How do you bury a helix against a surface of mostly oily and aromatic side chains while also satisfying the hydroxyls and charges scattered among them? That was the problem posed by the START domain of an Alphaproteobacteria coenzyme Q-binding protein, COQ10. Every structure and binding outcome here was computed, and none was measured.

The target: MTEAVSLIRHSPFSAQQMCDLVRDIDNYSKFVPYCTASRVTSVTEEEGQTVMMADLRVAYKMLRETYTSKIALDNDALTIHVSQANGPFRKLDNRWTFTDTAEGSDIHFYLDFEFGVPLLRQIIQPMMGRVVEKFVSAFEERALTIYS

The starting design, a 90-residue minibinder with three helices: GPGGRFGFLFALAALDEYIEWRRRQFGLDPDDPNYNPEDKPEIEEVLRRFEEAFKRVARNPEPSPEDIAELARLFARLEALAERRERRRQ

Each round added mutations to the parent sequence, the best design up to that point, and was judged against it.

In the first round, R5K with F50K appeared to impair predicted binding severely, and the pose changed. In the binder's first helix, position 5 traded contact with target Y67 and T68 for a salt bridge to target E65. In the second helix, K50 lost phenylalanine's contact with target I123 and sat near the like charge of target K61, a plausible penalty.

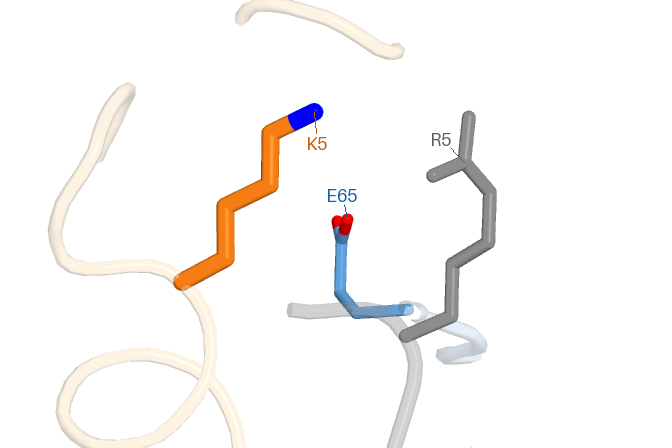
R5K near target E65, with the old binder laid onto the new pose (old side chain gray, new one orange, target blue). Only one of the repeated predictions is pictured each time, with dashes for its possible hydrogen bonds; some don't hold up in repeat predictions, and the text doesn't count them.

For the G1Q and F50Y variant, predicted affinity declined sharply. Neither residue at the binder's tip held a steady contact, and Y50 still touched target I123. Binder E17 lost its salt bridge to target R130, but the local contacts did little to explain so large a drop.

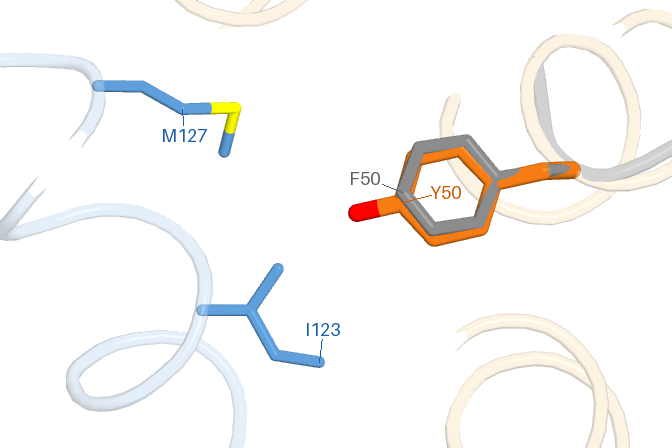
F50Y with target I123 and M127, the old binder laid onto the new pose.

If I had to sum up the prediction for G3P, R5A and A14G in a word, it'd be better. In the opening loop, P3 settled against target Y67 and P88, where glycine had only grazed target T68. A5 touched target L56 and Y67, and its backbone hydrogen-bonded to target S69, while G14 loosened its contact with target I124. A stiffer loop and a smaller residue 5 may have let the helix nestle in, though no mutation could claim sole credit. This became the parent sequence.

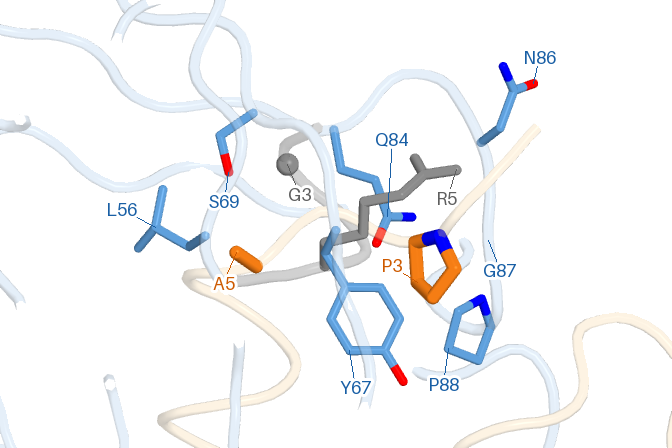
R5A and G3P among target L56, Y67, S69 and P88.

Next came A5L, E17W and I68Y, which were modeled as greatly weakening binding. L5 lost target Y67 and the backbone bond to target S69. W17 still lay against target M127 and R130 but could not pair with target K134. In the third helix, Y68 kept target V117 and added L119, evidently without making up the difference.

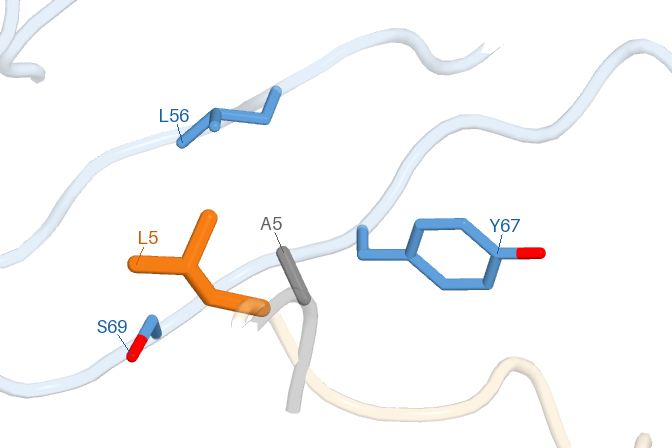
A5L beside target L56, Y67 and S69.

A5L with L71F appeared to impair predicted binding. This time L5 kept the backbone bond, but it again lost target Y67, hinting that leucine fitted this spot poorly. In the third helix, F71 added target L120 to its contacts with L119 and I123, while binder F54 lost target I123.

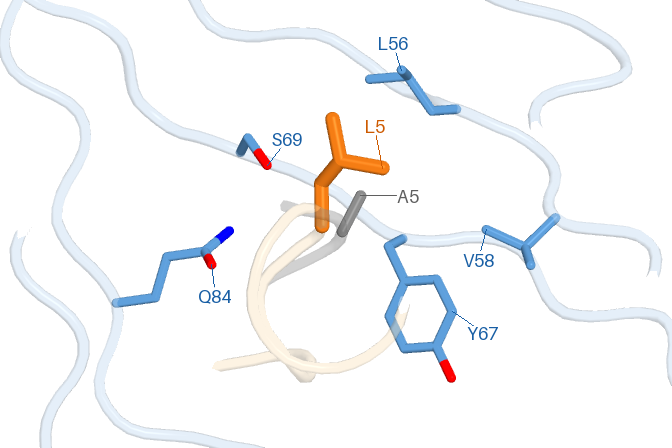
A5L among target L56, V58, Y67 and S69.

For the A11E and R59F variant, computed affinity held steady. E11 only brushed target F115, which alanine had rested against. F59 kept target L63 but gave up arginine's salt bridge to target E65, suggesting that this ion pair was dispensable. The parent sequence stayed.

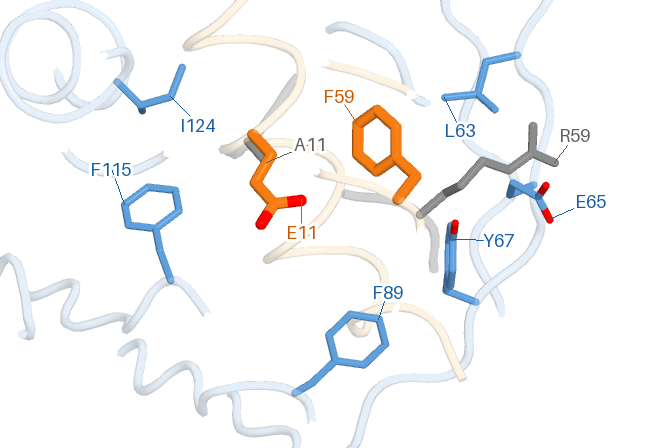
A11E and R59F with target L63, E65, F115 and I124.

In a word, the forecast for P3S, F6Y and Y18S was worse. S3 exchanged contact with target P88 for hydrogen bonds to target T68. Y6 hydrogen-bonded to target Y28 but left L56 and S69, and little S18 scarcely reached target I123, where tyrosine had packed. The new polar bonds may not have repaid the lost nonpolar contact.

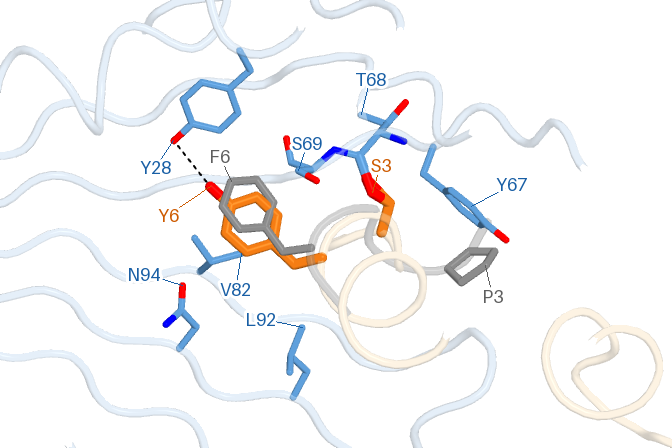
F6Y and P3S with target Y28, Y67, T68 and V82.

The next round modeled D16E, R24Y and E51Q, and binding appeared to weaken. Binder D16 had hydrogen-bonded to both target Y34 and Y60, whereas the longer glutamate bonded only to Y34. Q51 kept its bond to target Y60 but lost the salt bridge to target K61. Y24 removed a positive charge near target R130 and found no steady partner. Disrupting the acids' polar network was a likely cost.

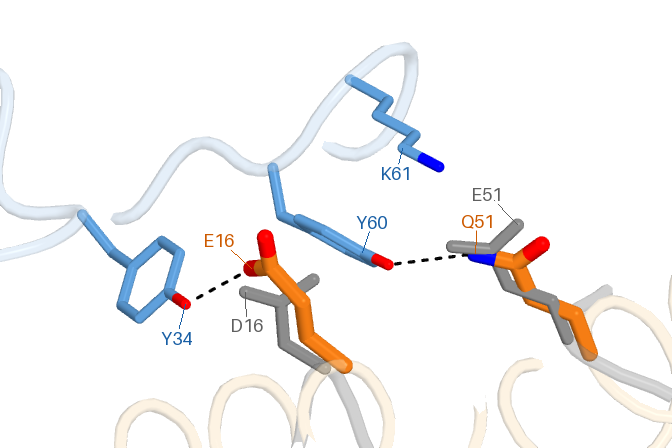
D16E and E51Q beside target Y34, Y60 and K61.

F6I with G14A appeared to have no real effect on predicted binding. I6 kept target V82, lost the ring's contacts with Y28 and L56, and made a backbone bond to target S69. A14 regained target I124. Binder E17 also lost its salt bridge to target K134, so that loss alone need not be costly. Neither mutation was kept.

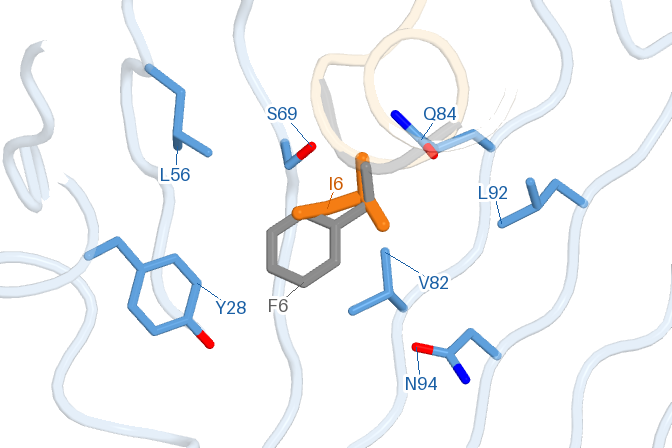
F6I among target Y28, L56, S69 and V82.

With F6Y and R24H, expected affinity was essentially unchanged. Y6 again hydrogen-bonded to target Y28, this time also reaching target N94 and F135, while H24 made no steady contact. The parent sequence stood, but tyrosine looked tolerable at position 6, shifting suspicion for the earlier decline toward P3S or Y18S.

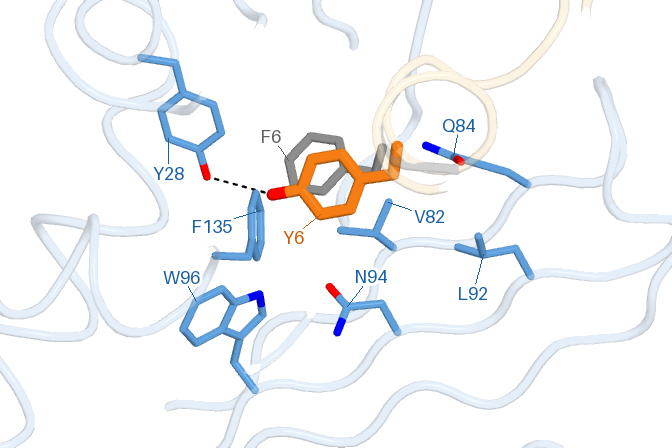
F6Y with target Y28, V82, N94 and F135.

My one-word summary of the prediction for A5I and E17D would be worse. I5 kept its backbone bond and reached target Y28 and V82, but, like leucine, it lost target Y67. The shorter D17 still paired with target K134 but no longer touched R130. Bulk at position 5, reduced reach at 17, or both could have been responsible.

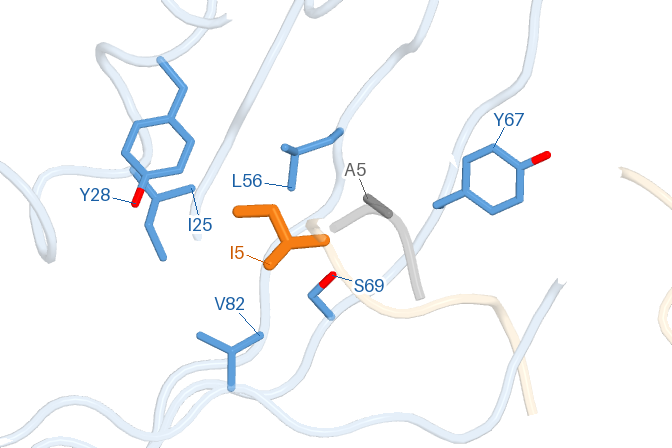
A5I among target Y28, L56, Y67, S69 and V82.

L12F and F75M, modeled together, seemed to leave binding unaffected. F12 added target V58 to leucine's contacts with Y60 and L63. In the third helix, M75 kept target L119 and I123 but let go of Q122. Both swaps preserved nonpolar character, perhaps all these spots required, and neither was carried forward.

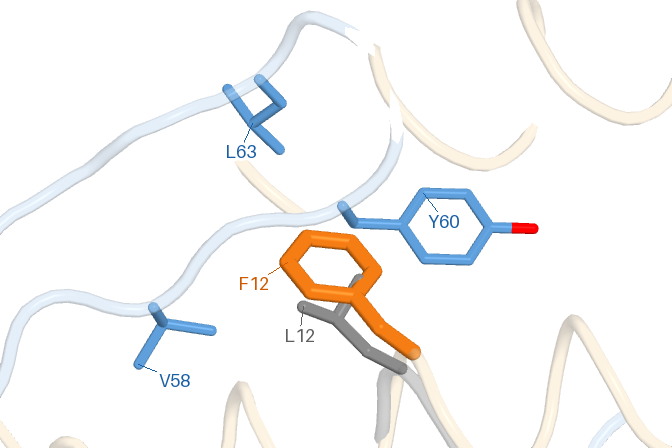
L12F against target V58, Y60 and L63.

G4N with K55V appeared to improve predicted binding. Glycine had offered a backbone bond to target Q84, whereas N4 hydrogen-bonded to target S69 and rested against L92. Next door, binder A5 switched from target S69 to a backbone-to-backbone bond with T68. V55, in the second helix, kept target Y60 and lost L63. Better anchoring of the loop along the target strand was a plausible cause, though the mutations were never separated. This became the parent sequence.

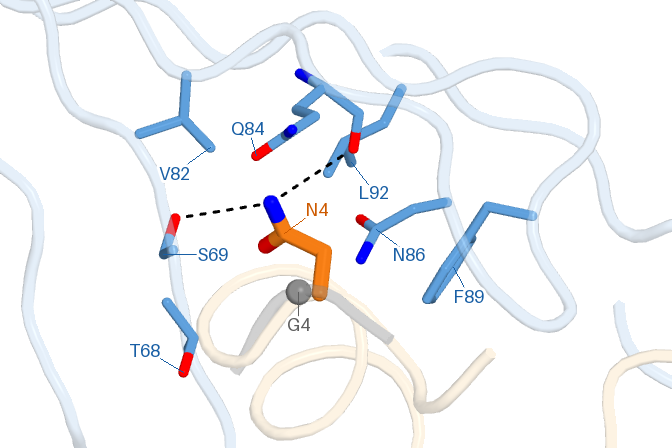
G4N with target T68, S69, Q84 and L92.

For the F10L and E17W variant, predicted affinity fell steeply. Binder F10 had sat among target N94, F109, L111, V131 and F135. Leucine kept only L111 and V131 of these, and picked up F89. W17 again forfeited the salt bridge to target K134, and the new bonds at binder N4 and A5 vanished. An underfilled pocket, an awkward tryptophan or both may have unsettled the helix.

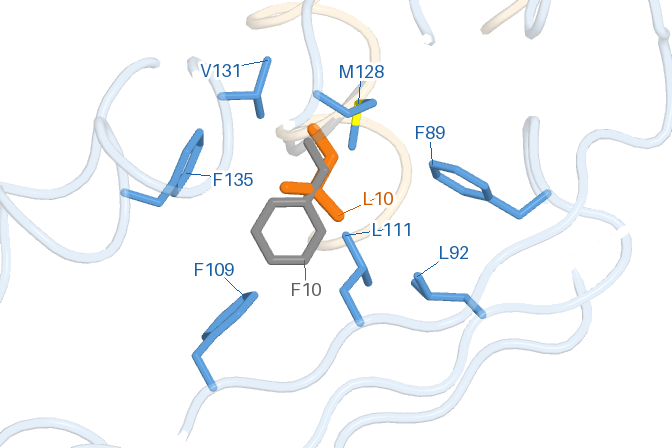
F10L among target F89, F109, L111, V131 and F135.

Summing up F8Y, F54L and F75P, I'd call the prediction much worse. Y8 kept target Y67 but turned from V58 and L63 toward P88 and F89, and binder P3 lost its hold on target Y67 and P88. L54 made no steady contact where phenylalanine had covered target L120, I123 and I124. P75 lost target L119, and proline, lacking a backbone NH, may also have distorted the third helix.

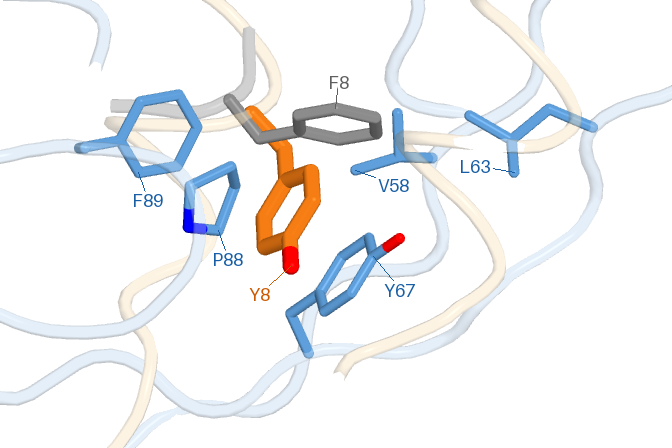
F8Y with target V58, L63, Y67, P88 and F89.

The model of L71A with F75Y suggested little change in binding. A71 lost target I123 and only skimmed L119, while Y75 kept both and hydrogen-bonded to target Q122. The gain may have offset the loss, or neither may have mattered much. The parent sequence stayed.

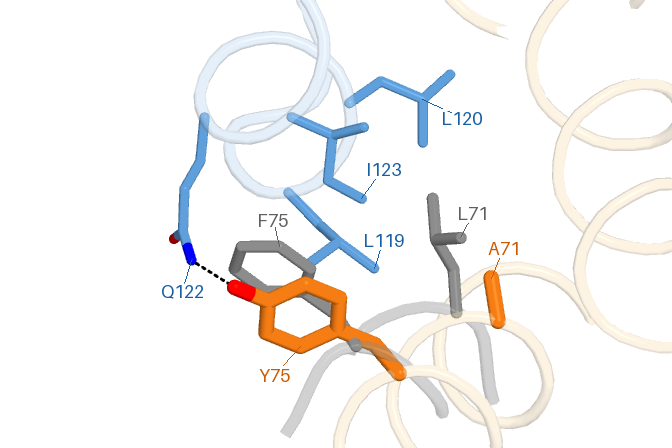
F75Y and L71A beside target L119, Q122 and I123.

The best design overall thus carried G3P, G4N, R5A, A14G and K55V. It was predicted to bind far better than the starting design, with a confidently modeled interface.

Its sequence: GPPNAFGFLFALAGLDEYIEWRRRQFGLDPDDPNYNPEDKPEIEEVLRRFEEAFVRVARNPEPSPEDIAELARLFARLEALAERRERRRQ

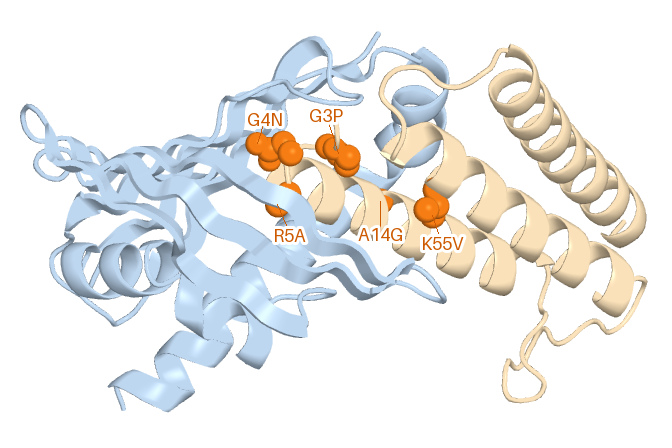
The final complex, with the target pale blue, the binder pale orange and side chains that differ from the start as orange spheres.

So what did this target want? Since mutations always came in groups, each preference is an inference. The predictions favored a snug entry into the binder's first helix: proline at 3 against target Y67 and P88, asparagine at 4 bonding to target S69, and alanine at 5, small enough to let the backbone approach the target strand. Designs with leucine or isoleucine at 5 consistently fared worse.

They also favored phenylalanines at binder position 10, among target F109, L111 and F135, and at 50 and 54, against the target helix bearing I123. Around that oily core, they favored acids of the original length: D16 by target Y34 and Y60, E51 by target Y60 and K61, and E17 by target R130 and K134.

Binder positions 6, 12 and 75 accepted other sizable, largely nonpolar side chains, and 11 and 59 seemed forgiving. The changes to avoid, on these predictions, were tryptophan at 17, lysine or tyrosine at 50, smaller residues at 10 or 54, and proline within the third helix.